Mutational analysis of a minibinder against ribosomal protein uL24

The target is large ribosomal subunit protein uL24 from Bacillus subtilis.

Target sequence: MHVKKGDKVMVISGKDKGKQGTILAAFPKKDRVLVEGVNMVKKHSKPTQANPQGGISNQEAPIHVSNVMPLDPKTGEVTRVGYKVEDGKKVRVAKKSGQVLDK

Starting binder sequence: SREERKRRLRREMRRIRRRLERIAREAGEADLNRELSREEARRVIEEMMDVLKKYDPELAGDMDMAFEYELRSPDYRVEFYIHLIDIVLEMA

Modelled complex:
Amino acid sequence: MHVKKGDKVMVISGKDKGKQGTILAAFPKKDRVLVEGVNMVKKHSKPTQANPQGGISNQEAPIHVSNVMPLDPKTGEVTRVGYKVEDGKKVRVAKKSGQVLDK
Amino acid sequence: SREERKRRLRREMRRIRRRLERIAREAGEADLNRELSREEARRVIEEMMDVLKKYDPELAGDMDMAFEYELRSPDYRVEFYIHLIDIVLEMA
């Protein structure tokens, strides 16, 4: 999976194309991610005496990981993921800039 | 076994889900009339995390930011916590 929990990403396809957010959860075995502000499902509150206006509230639902790409932390642009070895460990990098994506 | 742990995880999550549904139903309007207190919401999240850590510690780590994100919400409606359970059940 090219993205991880905590990454800043952009949605590159689907109904939320162009939205950006932080990955709240990543599920590698299911190829799904939960992204702040993305794929909001509406919950409708009925009017009551305690809350006569009612309301609409939104909560994020998972999306397929293919719909997102990480943002380069240096340039802020969408980037593909590359890899390099750093201190004996494989780390993700922004492919064009080489900026490390793993903290 | 891994399959037995997944079955137990799902059973415990469904138990928590049913308790939340009863709380909402007793209020008469599942979405509109029942908010958890901040302390109740925290206890629900702690219970879910305890179950996850016991039966699927990898998934527990996957969900921790989503759980904290929901606790920062100004709105503790029961349906938000049922939604978190449904995500866990889907991903388990």

All structures and outcomes described here are computed predictions, and none has been measured in an experiment.

1. The first variant combines L32E, M65P and H83N and ranks far worse than its parent, the starting design, which is retained. In the parent, binder Met65 in helix 3 rests against target Lys5, Gly6 and Leu24, while binder His83 in helix 4 lies against target Gln59 and hydrogen-bonds to the backbone of target Glu60. The binder's loop residue Leu32 has no persistent contact. The variant cannot be placed reliably on the target. Proline may disrupt helix 3, and asparagine may be too small to replace histidine, but their effects cannot be separated.

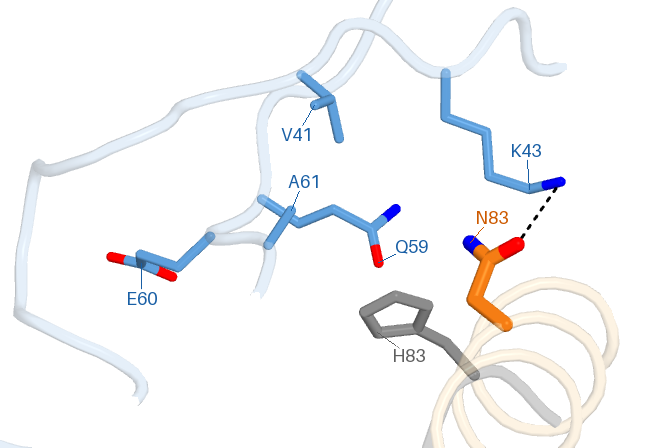
The H83N site with target Lys43, Gln59 and Glu60, showing the old side chain in gray, the new one in orange and target residues in blue. In every panel, a dashed line is a polar contact in that particular model; the description keeps to bonds found in a majority of the models.

2. The single mutation E70H is predicted to stabilize the complex, and this variant becomes the parent. Binder position 70, in helix 3, only grazes target Gln59 with either side chain, so the contacts do not explain the gain. Removing a negative charge may help, since the neighboring binder Tyr69 sits against target Glu36 and Glu60.

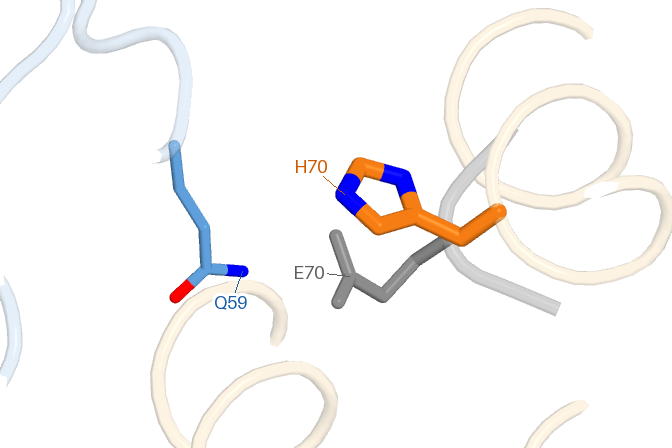
E70H beside target Gln59.

3. Together, N33F, R34L and E79S leave the ranking about unchanged and are not kept. Binder loop residue 33 trades a hydrogen bond to the backbone of target Gly54 for packing against target Lys43, Ser45 and Ser57. Shortening binder residue 79, in helix 4, removes its hydrogen bond to target Ser57, and residue 34 has no lasting contact in either form. The added packing may simply offset the lost polar interactions.

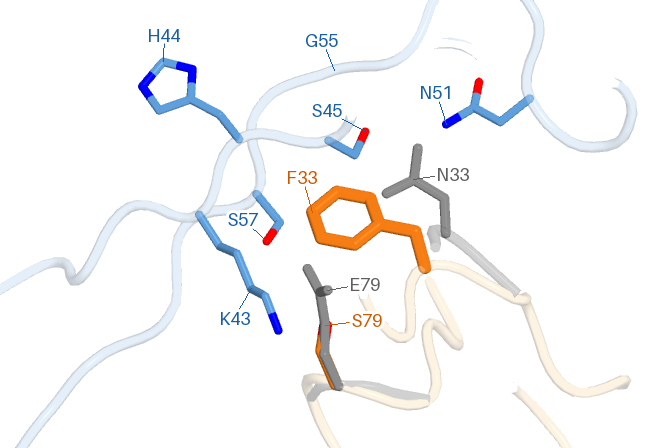
N33F and E79S near target Lys43, Ser45 and Ser57, with the old binder superimposed on the new pose.

4. A variant carrying R17K, Y69H and E79S ranks about level with the parent, which stays. Binder Tyr69 lies across target Leu24, Glu36 and Glu60 and hydrogen-bonds to the last of these. Histidine keeps the first two contacts and bonds to target Glu36 instead, suggesting that a smaller polar ring can serve here. Binder Ser79 makes a backbone hydrogen bond to target Gln59, while residue 17 in helix 1 has no regular partner before or after.

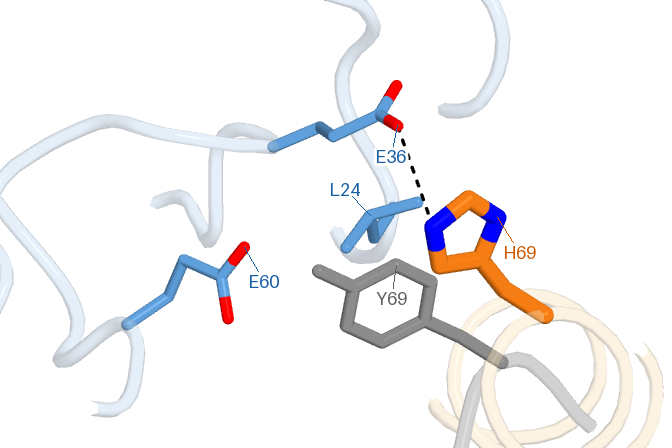
Y69H with target Leu24, Glu36 and Glu60.

5. Combining D64E, F80S and H83Y has little effect on predicted stability, so the parent stands. Binder residue 64 loses its salt bridge to target Lys5 despite keeping its charge, and binder Ser80 gives up the phenylalanine's packing against target Ser57 and Gln59. Binder Tyr83 loses the histidine's hydrogen bond but spreads over target Val41, Gln59 and Ala61, which may compensate for these losses.

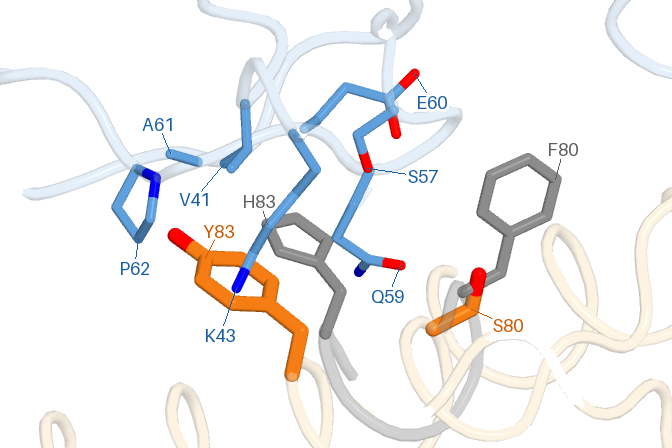
H83Y and F80S among target Val41, Ser57, Gln59 and Ala61.

6. On its own, N33F ranks much like the parent and is set aside. The hydrogen bond from the binder loop to the backbone of target Gly54 disappears, and here the phenylalanine finds no settled contact. Comparison with variant 3 suggests that the seating of this ring depends on other binder residues.

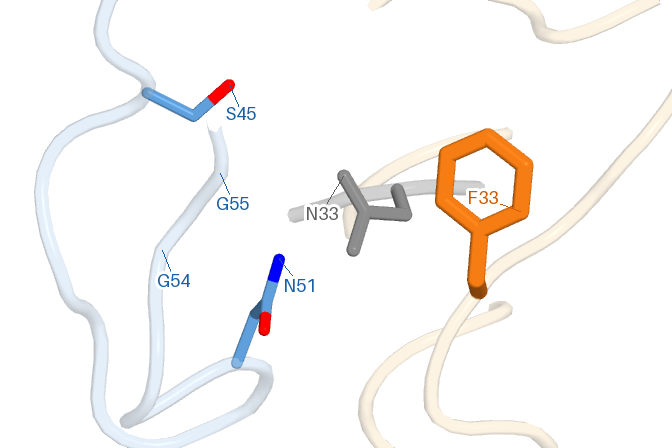
N33F near target Ser45, Gly54 and Gly55.

7. The mutations Y69R, M91W and A92Q are predicted to destabilize the complex greatly and are discarded. In the parent, binder Met91 at the end of helix 4 nestles among target Phe27, Lys30, Arg32 and Pro62, while binder Ala92 only brushes target Lys30. Tryptophan may be too bulky for the methionine's site, and the binder simultaneously loses the Tyr69 ring that covers target Leu24. With no dependable model of the new complex, the cause remains uncertain.

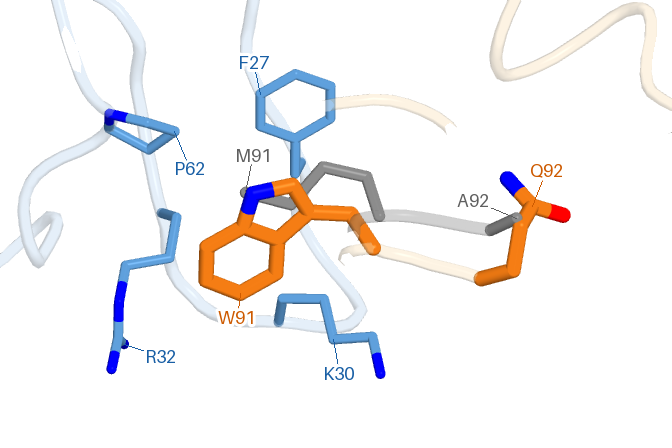
M91W and A92Q with target Phe27, Lys30, Arg32 and Pro62.

8. With H83T alone, the variant ranks worse and the parent is kept. Binder His83 contacts target Lys43 and Gln59 and reaches the backbone of target Glu60. The shorter threonine still touches target Gln59 but hydrogen-bonds to target Ser57, and the binder shifts. Binder Met65 leaves target Leu24, and binder Phe80 loses its backbone hydrogen bond to target Gln59. A ring at position 83 therefore seems to help hold both helices in register.

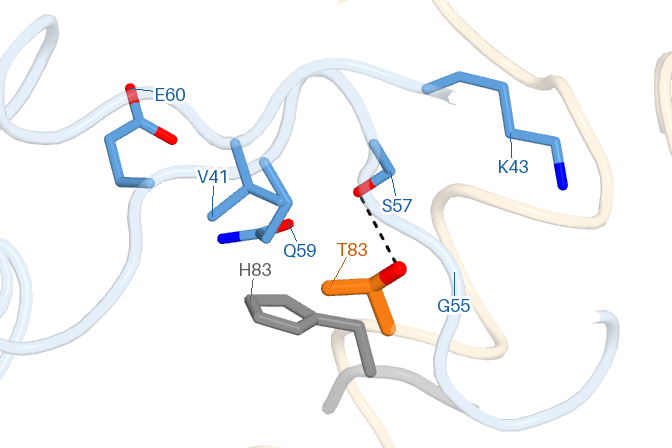
H83T with target Lys43, Ser57, Gln59 and Glu60.

9. A slight destabilization is predicted for R77Y, which is not carried forward. This binder loop residue leans on target Ser57 as either arginine or tyrosine, and binder Asn33 even gains a contact with target His44. The contacts offer no clear reason for the small decline.

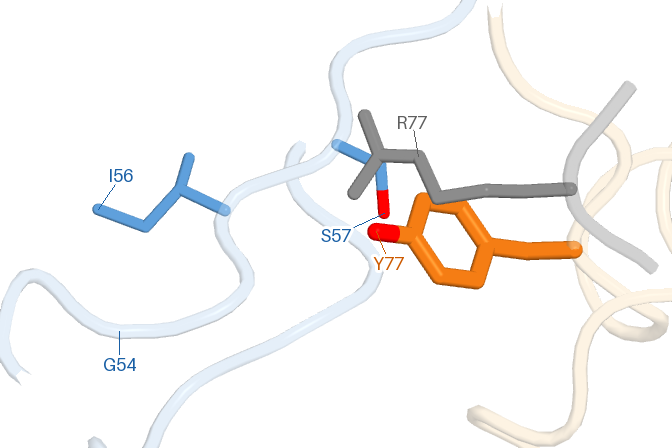
R77Y beside target Gly54, Ile56 and Ser57.

10. The combination of L32N, D64Q and Y69R ranks worse and is dropped. Binder residue 32 loses its contact with target Ser45, and the neutral binder Gln64 cannot keep the salt bridge to target Lys5. Binder Arg69 stays against target Leu24 and pairs with target Glu36 and Glu60, but binder Met65 withdraws from target Gly6 and Leu24. The new charge pairs apparently do not repay the combined losses.

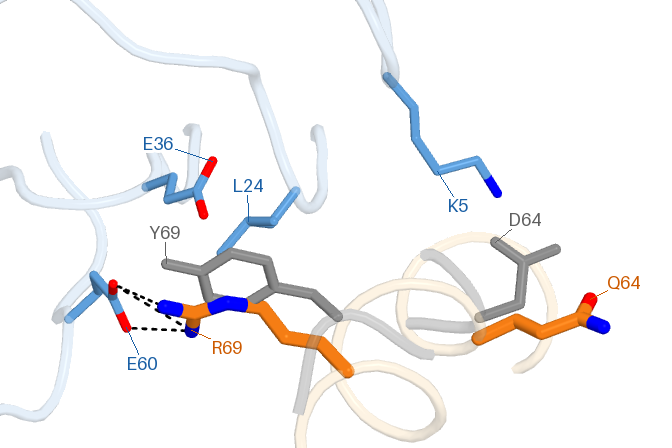
Y69R and D64Q with target Lys5, Leu24, Glu36 and Glu60.

11. Introducing R2W, L59W and F80S is predicted to destabilize the complex, leaving the parent in place. Replacing binder Arg2 removes a like charge near target Lys29, binder Trp59 keeps the leucine's contact with target Phe27, and binder Ser80 hydrogen-bonds to target Gln59. However, binder Asp62, Ile87 and Glu90 lose their contacts with target Phe27, Leu34 and Arg32, respectively. The large ring at position 59 may unsettle this patch, although its effect is not isolated.

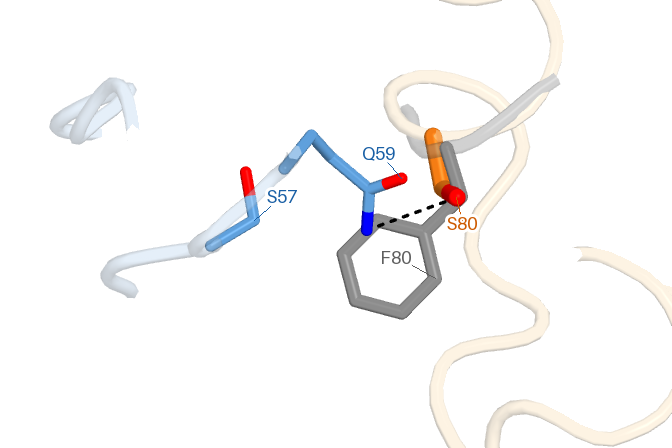
F80S beside target Ser57 and Gln59.

12. The conservative mutation E90D makes no appreciable difference to the ranking and is not adopted. Binder Glu90, in helix 4, forms a salt bridge with target Arg32. Aspartate, one methylene shorter, loses that bridge and merely skims target Lys30. This charge pair thus appears to contribute little, as is common for salt bridges that compete with water.

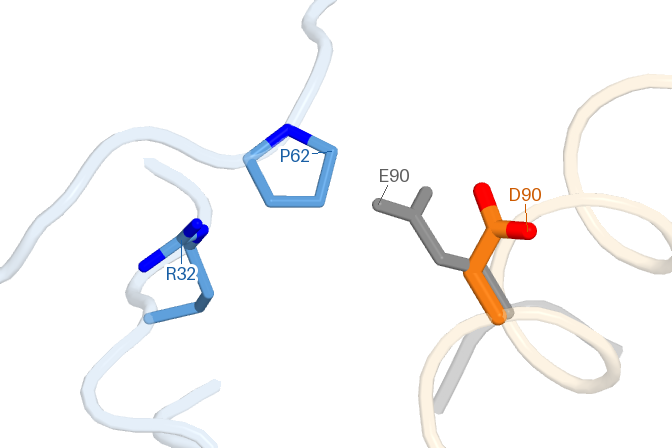
E90D with target Arg32 and Pro62.

13. The variant with E58D, L59Y and M91E ranks far worse and is rejected. Shortening binder residue 58 in helix 3 breaks its salt bridge to target Lys29, while binder Tyr59 remains against target Phe27. Binder Glu91 pairs with target Arg32, but binder Glu90 loses its own bridge to that residue. One charge pair thus replaces another, probably at the cost of placing a carboxylate against the nonpolar rings of target Phe27 and Pro62.

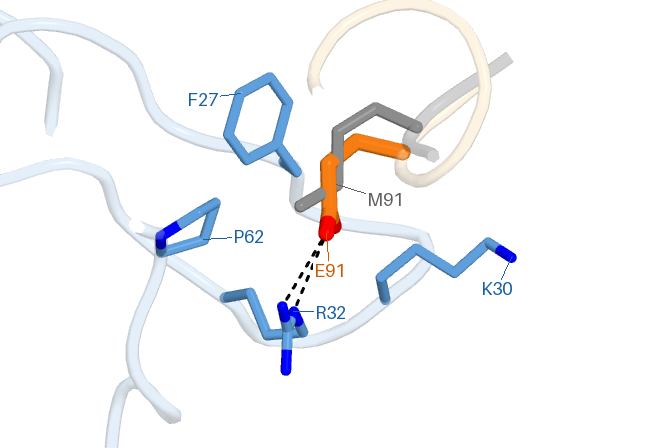
M91E among target Phe27, Lys30, Arg32 and Pro62.

14. Predicted stability is essentially unchanged by F80L, and the parent remains. Leucine at this helix 4 position of the binder still contacts target Gln59, but the backbone hydrogen bond to it and the packing against target Ser57 are lost. Binder Ala30 and Asp31 meanwhile pick up contacts with the target. An aromatic ring seems unnecessary at position 80.

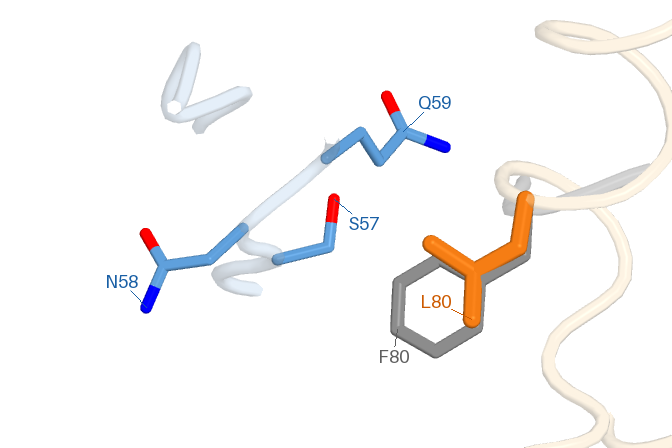
F80L alongside target Ser57, Asn58 and Gln59.

15. With D62N, Y69R and H83Y, the variant ranks on a par with the parent and does not replace it. Binder Asn62 stays against target Phe27 and adds a hydrogen bond to the backbone of target Ala26. Binder Arg69 exchanges the tyrosine's packing for a salt bridge to target Glu60. Binder Tyr83 preserves the histidine's contacts, including the bond to the target Glu60 backbone, which supports the inference that either polar ring suits this site.

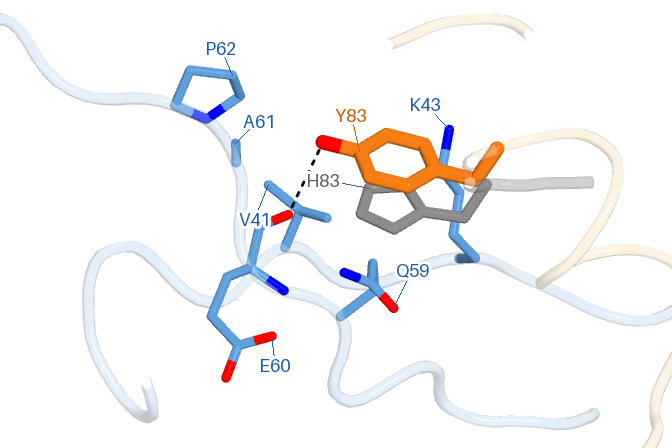
H83Y with target Lys43, Gln59 and Glu60.

16. The set E29A, N33F and E79S ranks slightly better and becomes the new parent. Binder Phe33 lies over target Ser45, Gly55, Ile56 and Ser57, where the glycine leaves room for a flat ring to approach the backbone. Binder Ala29 lightly touches target Thr48, and binder Ser79 lacks the glutamate's hydrogen bond to target Ser57. The ring settles here and in variant 3, both with E79S, but not in variant 6, so the smaller serine may help it seat. No single mutation can be credited with the gain.

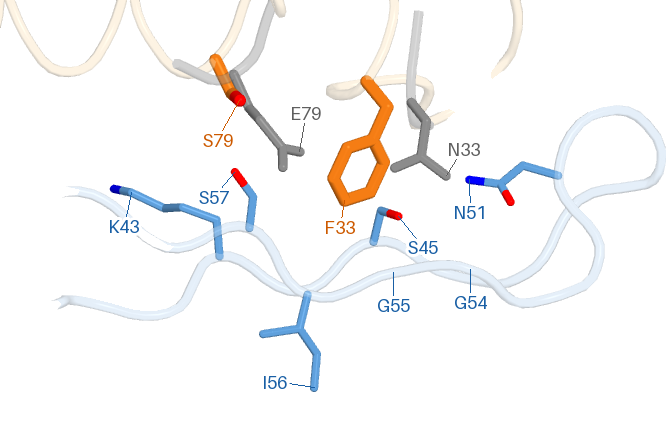
N33F and E79S with target Ser45, Gly55, Ile56 and Ser57.

17. By itself, M91E is predicted to destabilize the complex, so the parent keeps its methionine. Binder Glu91 forms a salt bridge with target Arg32 and still touches target Phe27, but loses the packing against target Lys30 and Pro62. Nonpolar contact appears to be worth more here than charge pairing, and this mutation probably accounts for part of the decline in variant 13.

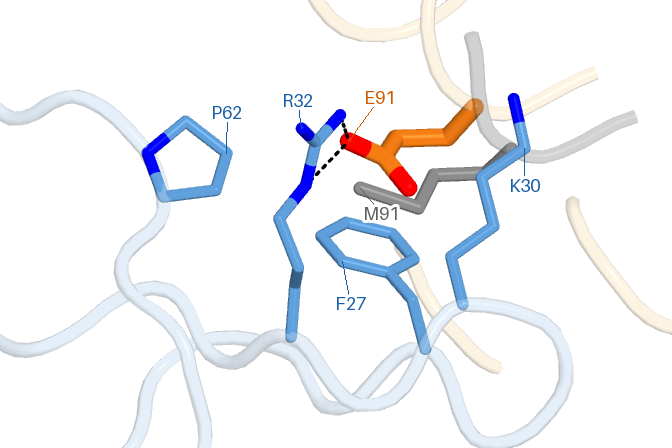
M91E shown with target Phe27, Lys30, Arg32 and Pro62.

18. Adding A30P, R42E and V78I leaves the ranking roughly where it was, and none is retained. Binder Pro30 rests against target Thr48, and the adjacent loop backbone gains hydrogen bonds to target Thr48 and Ser45. Binder Phe33, however, slips off target Ile56 and Ser57, so the changes in the loop may cancel. Binder residues 42 and 78 make no sustained contact in either form.

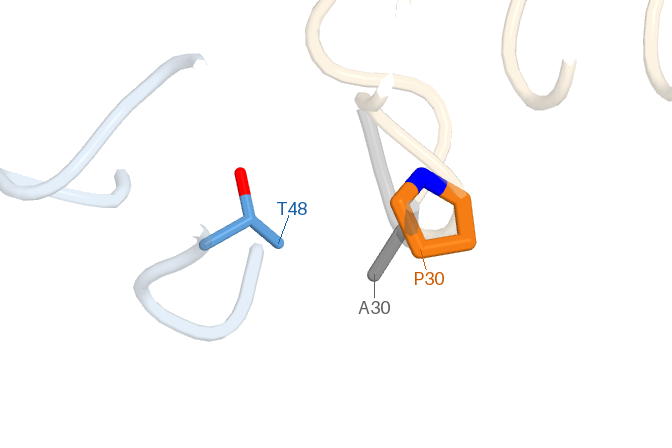
A30P next to target Thr48.

19. The mutations D75S, Y76H and F80S are together predicted to stabilize the complex and are carried forward. Binder loop residues 75 and 76 have no consistent target partner before or after, and residue 80 goes from packing and backbone hydrogen bonding with target Gln59 to a marginal touch. These local contacts do not explain the improvement. It may be indirect, since binder Phe33 now also reaches target Lys43 and His44. F80S brings no net gain in variants 5 and 11, so it cannot be assumed to be responsible.

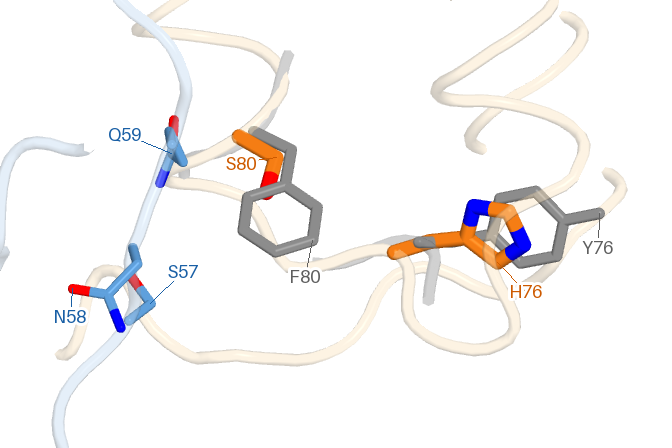
F80S and Y76H near target Ser57, Asn58 and Gln59.

Variant 19 is the best design overall. It carries E29A, N33F, E70H, D75S, Y76H, E79S and F80S, ranks far better than the starting design, and has a confidently predicted interface.

Final binder sequence: SREERKRRLRREMRRIRRRLERIAREAGAADLFRELSREEARRVIEEMMDVLKKYDPELAGDMDMAFEYHLRSPSHRVSSYIHLIDIVLEMA

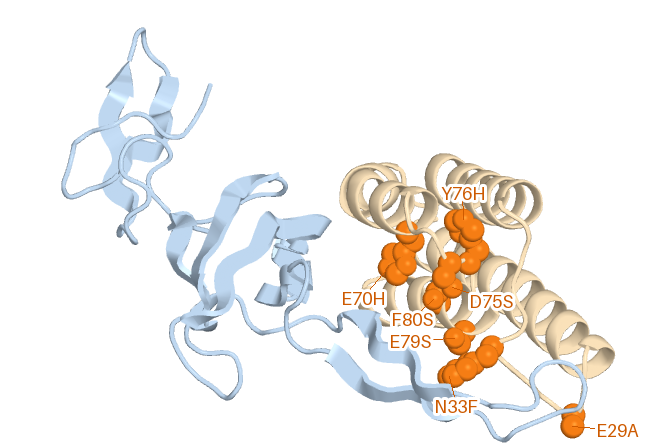
The final complex, with the target in pale blue, the binder in pale orange and side chains that differ from the start as orange spheres.

The predictions favor a binder that covers the nonpolar surface around target Phe27, Leu34 and Pro62 with medium-sized hydrophobic side chains, here binder Leu59, Met63, Ile87 and Met91, with the clearest evidence for Met91. Along helix 3, binder Met65 and Tyr69 cover target Leu24, and position 69 appears to want a hydrogen-bond donor for target Glu36 or Glu60. Binder Glu58, Asp64 and Glu90 pair with target Lys29, Lys5 and Arg32, respectively, although the last bridge seems dispensable. Histidine is preferred to glutamate at binder position 70.

Against target Gln59 and Glu60, the models favor histidine or tyrosine at binder position 83, while the nearby positions 79 and 80 can be small. In that setting, a phenylalanine at binder position 33 can span target Lys43 to Ser45 and Gly55 to Ser57, though it offers no gain alone. The clearest things to avoid in the binder are a short side chain at 83 and a negative charge at 91. Proline at 65 and large aromatic residues at 59 or 91 are also suspect, but the evidence against them comes only from variants with several mutations.